Mutating a minibinder against a Corallincola DUF2154 protein

The target was a DUF2154 domain-containing protein from Corallincola.

Target sequence: MGMFLPTVILASLLVSTQTWAEQPTRTFEQTLSLQGVQTLAIGVHVGSIKILPTASDELQFTLQVDERDGWFTEAVNNANLLIEKSDGVLSISLAEDSYQEKWVLYLPKQITLDLDVGVGAADIADLAQSAEINVGVGDVAVSLPIATFQQVKGVSGVGDIDIETPDNSASEERHLVGNESHWQGTNTDGYSLSVEVGVGSAEIELRSGQS

Starting binder sequence: SDELRRRVEEYLKELAELIEKLERKAERLEREGKVSEEEIEKLYKIIKGSKVKLGMYRAQVKEIDDDDDDRALRRIERKVKGIERDLRELIDAD

Backbone model:
């Protein structure tokens, strides 16, 4: 029985110099200058994005594009990455919405983030500047240093918004349709975070420097 | 743990039932014309999004092979409970 599986794998390998061309994965890697850029606008149709801080003044990211399961597969070699810069905004997204996307992005700390995810997940670690995050269906995780932020707001249509603070100072309001959580800091010059989730949840951790 | 997994799977089954109930309600409201087109559109977006989340959670639970992943299961449980609470409120609203 185990010989059955290795035999299938070997047949795939013999055709694999060609059937490895059937691989449902394509990867984009980019390093981009942010000269004159104040805002990075990222669009993710279906998939996930992980955003990490960097001390570099350049934007670096990888985007892994996979064929989506099922009956409307499109070859990943047809994927088109759109990069456009206008009026201080650098915009990045795939032209097509038919793929599964996996983004890893290293965000310089001076850049405001405008993130839009259609379906999937967003994980933003150590957010260092103001951000607006919109997820249609999915989940959001954000961590940020509490001392540098002025305001954090989360809104959902359906699902929970959880703003975690060291002193339990976030307020929550539940409506018939929708949920809202808000935190107001004492740093009047601090940054602002806004998170909106249509269906799903958000977990926003405001970390103290002592933790 | 097997108990936690079973509990999460029960929540997912309940979520599927709530989505069906909300869909029947939306169809009724649409036929009766008692609510605006905008409100109907919002309901159908919620229904579609909830169906997607159900599928995503089922896949995530299926990928968890080991009882050592109880933290992941508890996170899913919390998210599903929040969605179910909100769907029940929509279903029960007059």

All structures and binding outcomes described here were computed, not measured.

Variant 1. The binder mutations p.Ile46Val/p.Arg75Asn/p.Arg85Met were computed to be unfavorable relative to the starting sequence, which remained the working design. They shortened a hydrophobic side chain in helix 2 and removed two positive charges from helix 3. Neither sequence could be placed reliably on the target, so no contact explained the result.

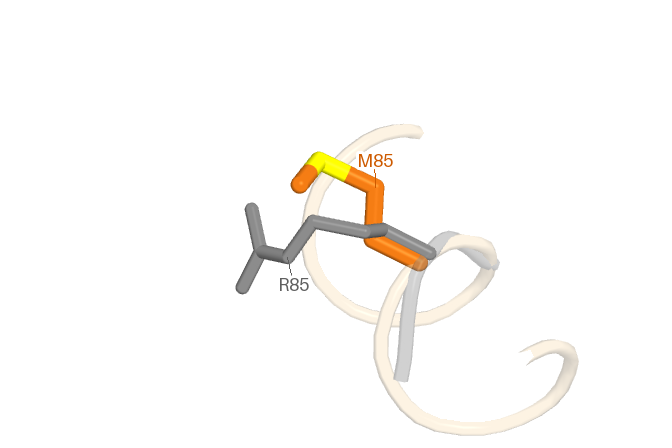
The site of p.Arg85Met, with the old binder laid onto the new pose, the old side chain gray and the new one orange; target residues, blue in close-ups, were too distant to draw. The close-ups each come from a single predicted structure, whose polar contacts are dashed; only those that persist from model to model count as bonds in the text.

Variant 2. In helix 3, p.Gly82Lys/p.Arg85Asp was computed to be unfavorable. Lysine generally suits a helix better than glycine, whereas aspartate suits it less well than arginine and carries the opposite charge. The binding position stayed uncertain, and the two effects could not be separated.

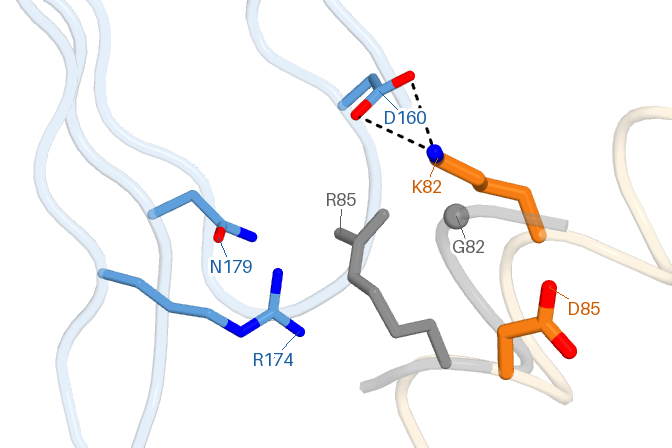
The mutations p.Gly82Lys/p.Arg85Asp, with target residues Asp160, Arg174 and Asn179.

Variant 3. The pair p.Ile46Trp/p.Arg78Tyr gave an unfavorable computed result. It put a bulky aromatic ring in helix 2 and exchanged a positive charge for another ring in helix 3. Without a dependable model of the complex, there was no telling whether either ring met the target.

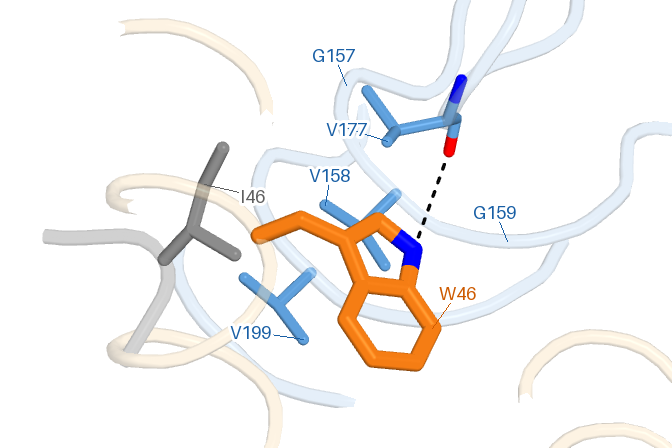
The p.Ile46Trp site, with target residues Gly157, Val158, Gly159, Val177 and Val199.

Variant 4. On its own, p.Arg78Met was computed to be unfavorable. Methionine kept a long, flexible side chain in helix 3 but lacked the charge. This suggested that arginine's charged tip was useful, although the uncertain placement identified no partner for it.

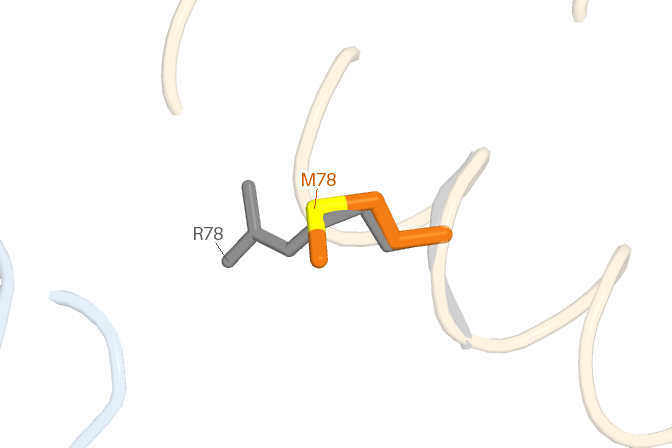
The p.Arg78Met site, with the old binder laid onto the new pose and no target residue near enough to draw.

Variant 5. The charge reversal p.Arg85Glu came out as unfavorable in the computation. Both residues are comfortable in helices, so charge was a likelier cause than damage to helix 3. No trustworthy contacts were available to test that inference.

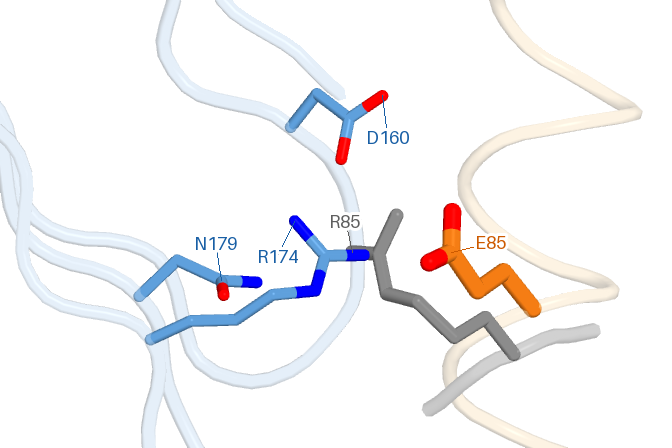
The p.Arg85Glu mutation, with target residues Asp160, Arg174 and Asn179.

Variant 6. With p.Arg85Gln, the computed effect was unfavorable. Glutamine is polar but neutral, so losing arginine at this helix 3 position appeared costly even when no negative charge was added. The binder's placement remained unresolved.

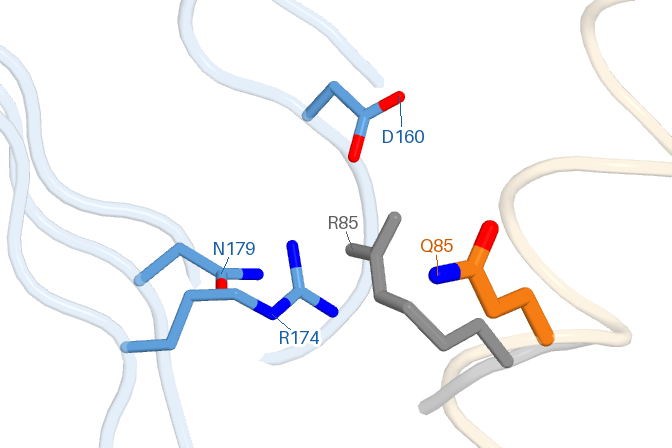
The p.Arg85Gln mutation, with target residues Asp160, Arg174 and Asn179.

Variant 7. The combination p.Lys53Arg/p.Arg75Asn was computed to be unfavorable. The first mutation kept a positive charge in helix 2 while enlarging the group carrying it, and the second put a short, neutral amide in helix 3. Neither complex was defined well enough to show which mattered.

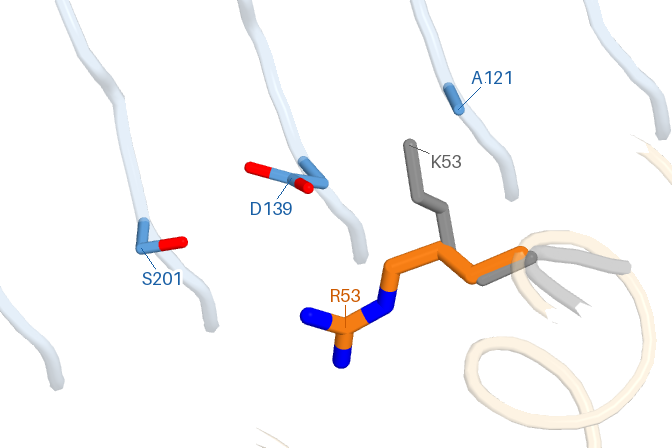
The p.Lys53Arg site, with the old binder laid onto the new pose and target residues Ala121, Asp139 and Ser201.

Variant 8. For p.Arg85Asn/p.Asp86Glu/p.Ala93Arg, the computed outcome was unfavorable. Helix 3 lost an arginine and had an acidic side chain lengthened, while the binder's terminal loop gained a positive charge. The result agreed with the earlier replacements of Arg85, but there were no reliable contacts to explain it.

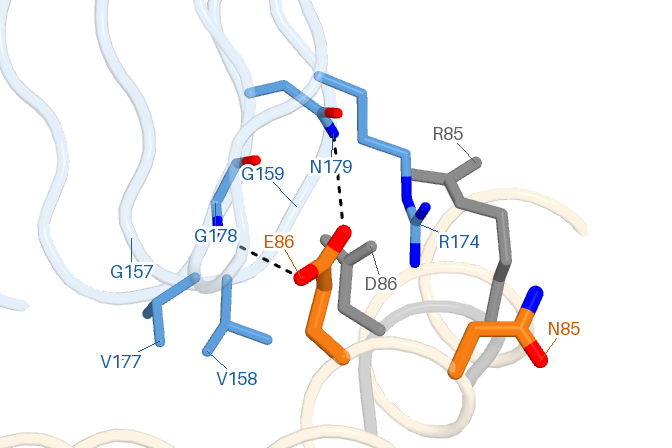
The mutations p.Arg85Asn/p.Asp86Glu, with target residues including Val158, Gly159, Arg174, Val177 and Gly178.

Variant 9. Introducing p.Arg85Tyr/p.Glu89Trp was computed to be unfavorable. Two charged residues one turn apart in helix 3 became large aromatics, and the binder still found no definite position on the target. Because Arg85 was lost too, the result said little about position 89 alone.

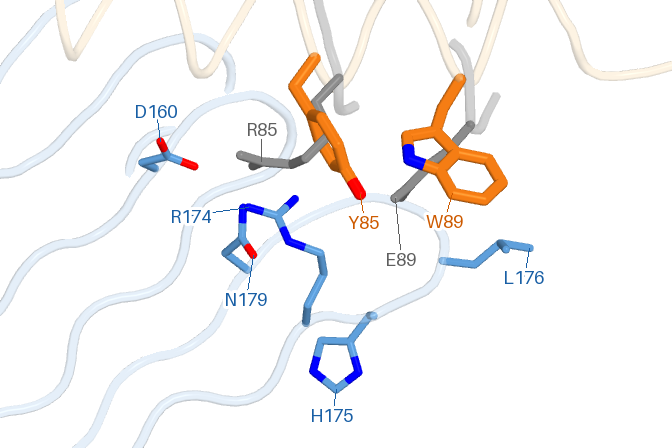
The mutations p.Arg85Tyr/p.Glu89Trp, with target residues Asp160, Arg174, His175, Leu176 and Asn179.

Variant 10. The single mutation p.Glu89Asn was computed to be favorable, and this variant became the working design. The binder now took a defined position on the target, yet Asn89, in helix 3, made no persistent contact. Removing a negative charge or shortening the side chain may have helped indirectly, but the residue's own contacts did not explain the gain.

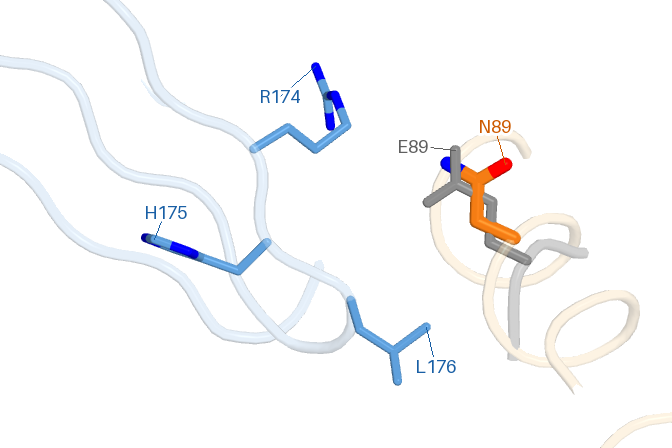
The p.Glu89Asn mutation, with target residues Arg174, His175 and Leu176.

Variant 11. Against the new working design, p.Leu90Glu was computed to be unfavorable. Leu90, in helix 3, had grazed the target's loop residues Val158, Leu176 and Val177. With glutamate there, the binder's placement became uncertain. A carboxylate was probably a poor neighbor for these hydrophobic side chains, which could not replace its hydrogen bonds to water.

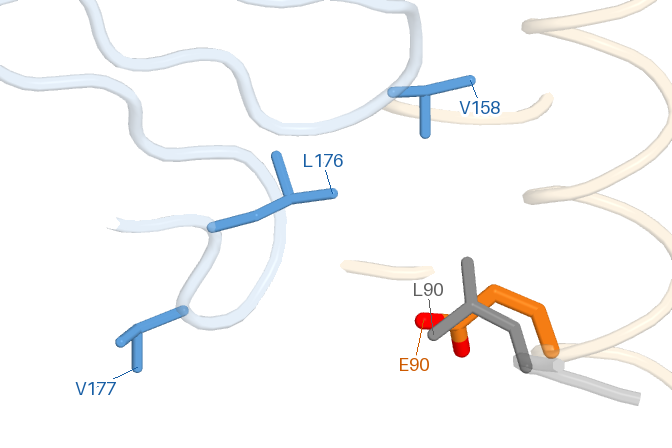
The p.Leu90Glu mutation, with target residues Val158, Leu176 and Val177.

Variant 12. Repeated in the presence of Asn89, p.Arg85Glu was computed to be strongly unfavorable. The binder's Arg85 had formed a salt bridge with target Asp160 and rested against target Arg174, despite their like charges. The glutamate variant had no dependable binding position. Trading attraction to Asp160 for repulsion plausibly outweighed any benefit of an acid near Arg174.

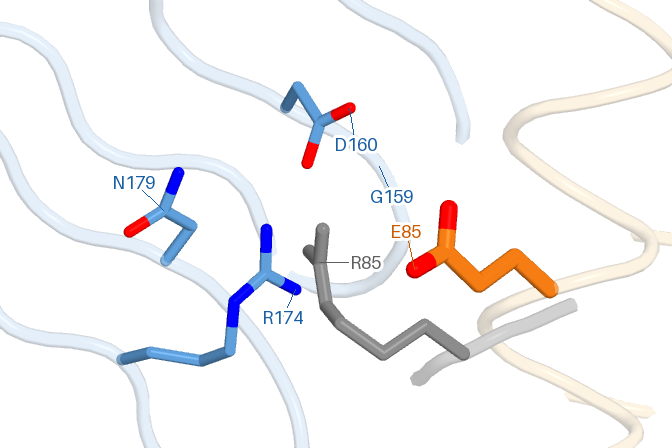
The p.Arg85Glu mutation, with target residues Gly159, Asp160, Arg174 and Asn179.

Variant 13. Together, p.Val52Ile/p.Met56Thr/p.Ala93Met were computed to be favorable, and all three were carried forward. In helix 2, Ile52 lay against target Val137 as valine had, while Thr56 gave up methionine's glancing contact with target Val119. In the terminal loop, Met93 kept alanine's contact with target Leu176, and the binder's Asn89 now settled against that leucine too. Larger nonpolar side chains may have covered Val137 and Leu176 better, although no mutation could be credited alone.

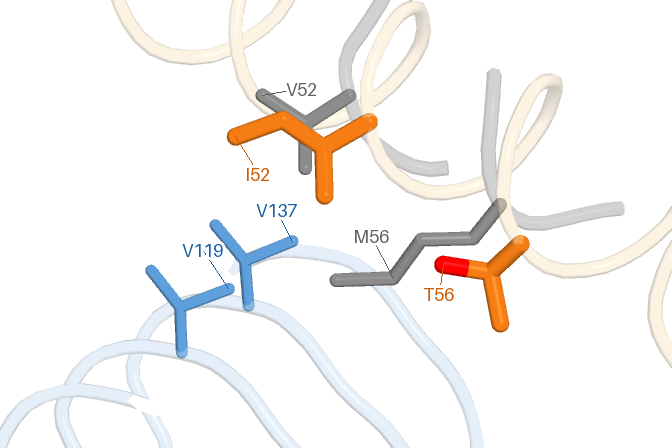
The mutations p.Val52Ile/p.Met56Thr, with target residues Val119 and Val137.

Variant 14. The computed effect of p.Lys53Met/p.Glu84Ser was strongly favorable, and both mutations entered the working design. In helix 2, Lys53 had lain across target Val137 and Gly138 and formed a salt bridge with target Asp139. Methionine kept the packing without the bridge. New packing also appeared between binder Ile52 and target Val119, and between binder Tyr57 and target Asp139. An uncharged chain may have fitted this strand surface better. Position 84, in helix 3, had no lasting target contact before or after, but an indirect contribution could not be excluded.

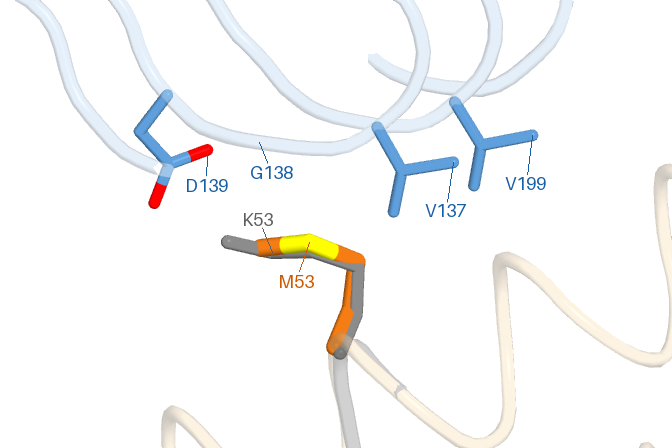
The p.Lys53Met mutation, with target residues Val137, Gly138, Asp139 and Val199.

Variant 15. The set p.Ile46Leu/p.Leu87Asp/p.Met93Leu was computed to be strongly unfavorable. Target Val158 had been in contact with the binder's Ile46 and, more faintly, Leu87, while Met93 had covered target Leu176. Afterward the binder could not be placed reliably. Aspartate in helix 3 beside a hydrophobic patch was the most obvious suspect, though the two subtler changes of shape could also have contributed.

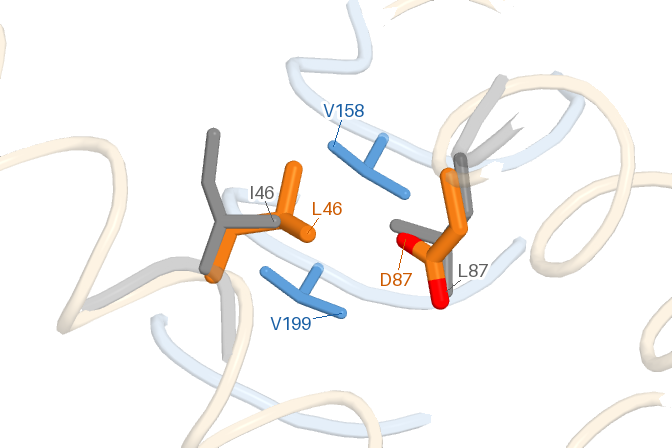
The mutations p.Ile46Leu/p.Leu87Asp, with the variant laid onto the earlier design's pose and target residues Val158 and Val199.

Variant 16. Within helix 3, p.Asp86Pro was computed to be unfavorable. Asp86 had nestled against target Val158 and Val177 and hydrogen-bonded to the backbone of target Gly159 and Gly178. Proline preserved the packing but lost the hydrogen bonds to both loops. That loss probably mattered, and proline may also have strained the helix.

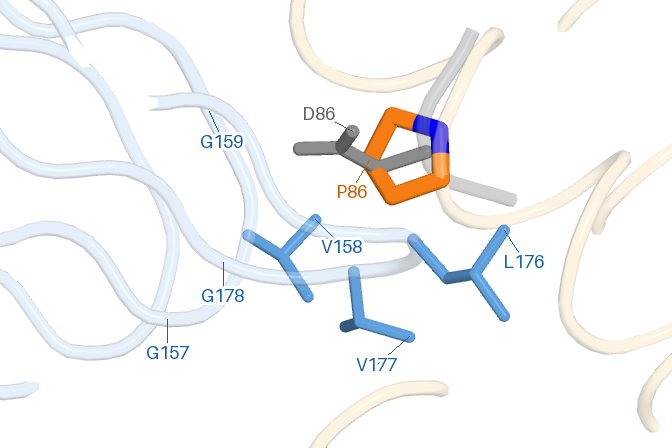
The p.Asp86Pro mutation, with target residues including Val158, Gly159, Val177 and Gly178.

Variant 17. With p.Ser50Asp/p.Leu87Phe/p.Met93Glu, the computed result was strongly unfavorable. Ser50 in helix 2 had brushed target Val199, Leu87 had brushed target Val158, and Met93 had rested on target Leu176. The variant lacked a well-defined binding position. Two new acids at sites facing hydrophobic residues offered a plausible reason, but the bulk of Phe87 could have played a part.

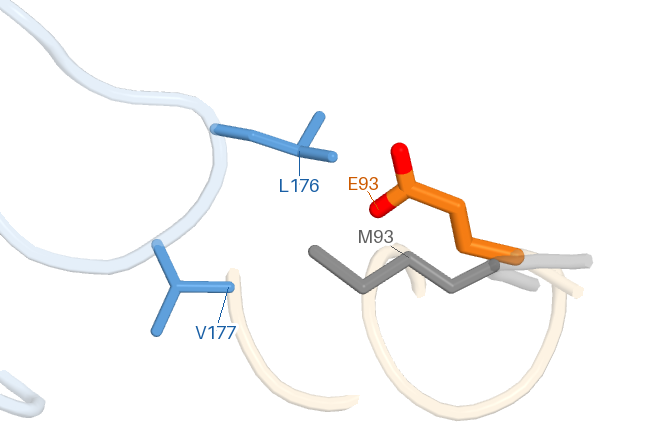
The p.Met93Glu site, with the variant laid onto the earlier design's pose and target residues Leu176 and Val177.

Variant 18. The pair p.Ile52Met/p.Arg85Ser was computed to be unfavorable. Met52 retained isoleucine's packing against target Val119 and Val137. Ser85 made no consistent target contact, escaping the like charge of target Arg174 but losing the salt bridge to target Asp160. The missing bridge seemed the likelier cause, given the other results at position 85.

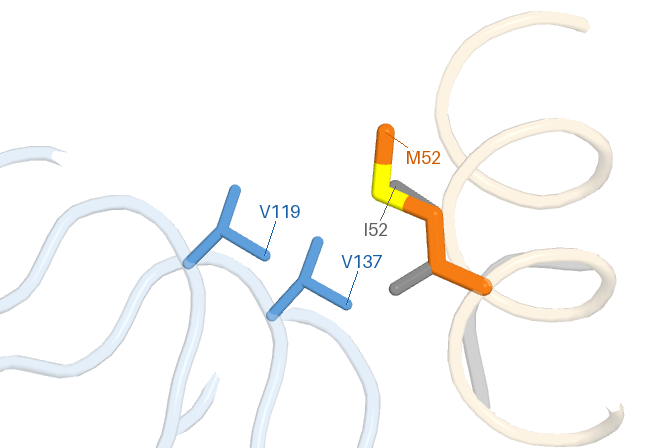
The p.Ile52Met mutation, with target residues Val119 and Val137.

The best design overall was variant 14, which carried p.Val52Ile/p.Lys53Met/p.Met56Thr/p.Glu84Ser/p.Glu89Asn/p.Ala93Met. It was computed to be strongly favorable relative to the start, and its interface was predicted with confidence.

Final binder sequence: SDELRRRVEEYLKELAELIEKLERKAERLEREGKVSEEEIEKLYKIIKGSKIMLGTYRAQVKEIDDDDDDRALRRIERKVKGISRDLRNLIDMD

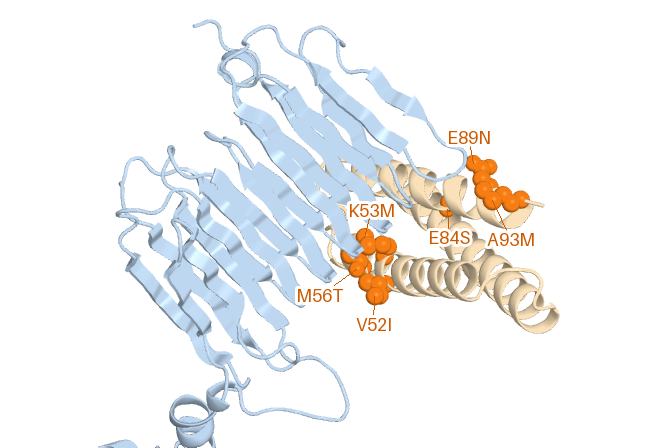
The whole final complex, with the target pale blue, the binder pale orange and the side chains that differ from the start as orange spheres.

The predictions favored a binder that covered two hydrophobic areas of the target with nonpolar side chains. On the target's strands, binder Ile52 met Val119 and Val137, and binder Met53 met Val137 and Gly138. On the target's loops, binder Ile46 and Ile83 met Val158, binder Leu90 met Val177, and binder Met93 met Leu176.

Around this packing, the favored design placed polar groups where they had partners. Binder Asp86 hydrogen-bonded to the backbone of target Gly159 and Gly178, and the neutral amide Asn89 to that of target Leu176. Positive side chains paired with the target's acids: binder Arg85 with Asp160, Lys79 with Asp139, and Arg75 and Arg78 with Glu203. Binder Tyr57 also hydrogen-bonded to target Asp139. Positions 57, 79 and 83 were never mutated, so their roles rested on the modelled structure alone.

On the evidence of single mutations, the predictions favored keeping arginine at binder positions 78 and 85 and avoiding proline at 86 and glutamate at 90. Less directly, the combined mutations argued against acids at 50, 87 and 93, where the binder faced the target's valines and leucine.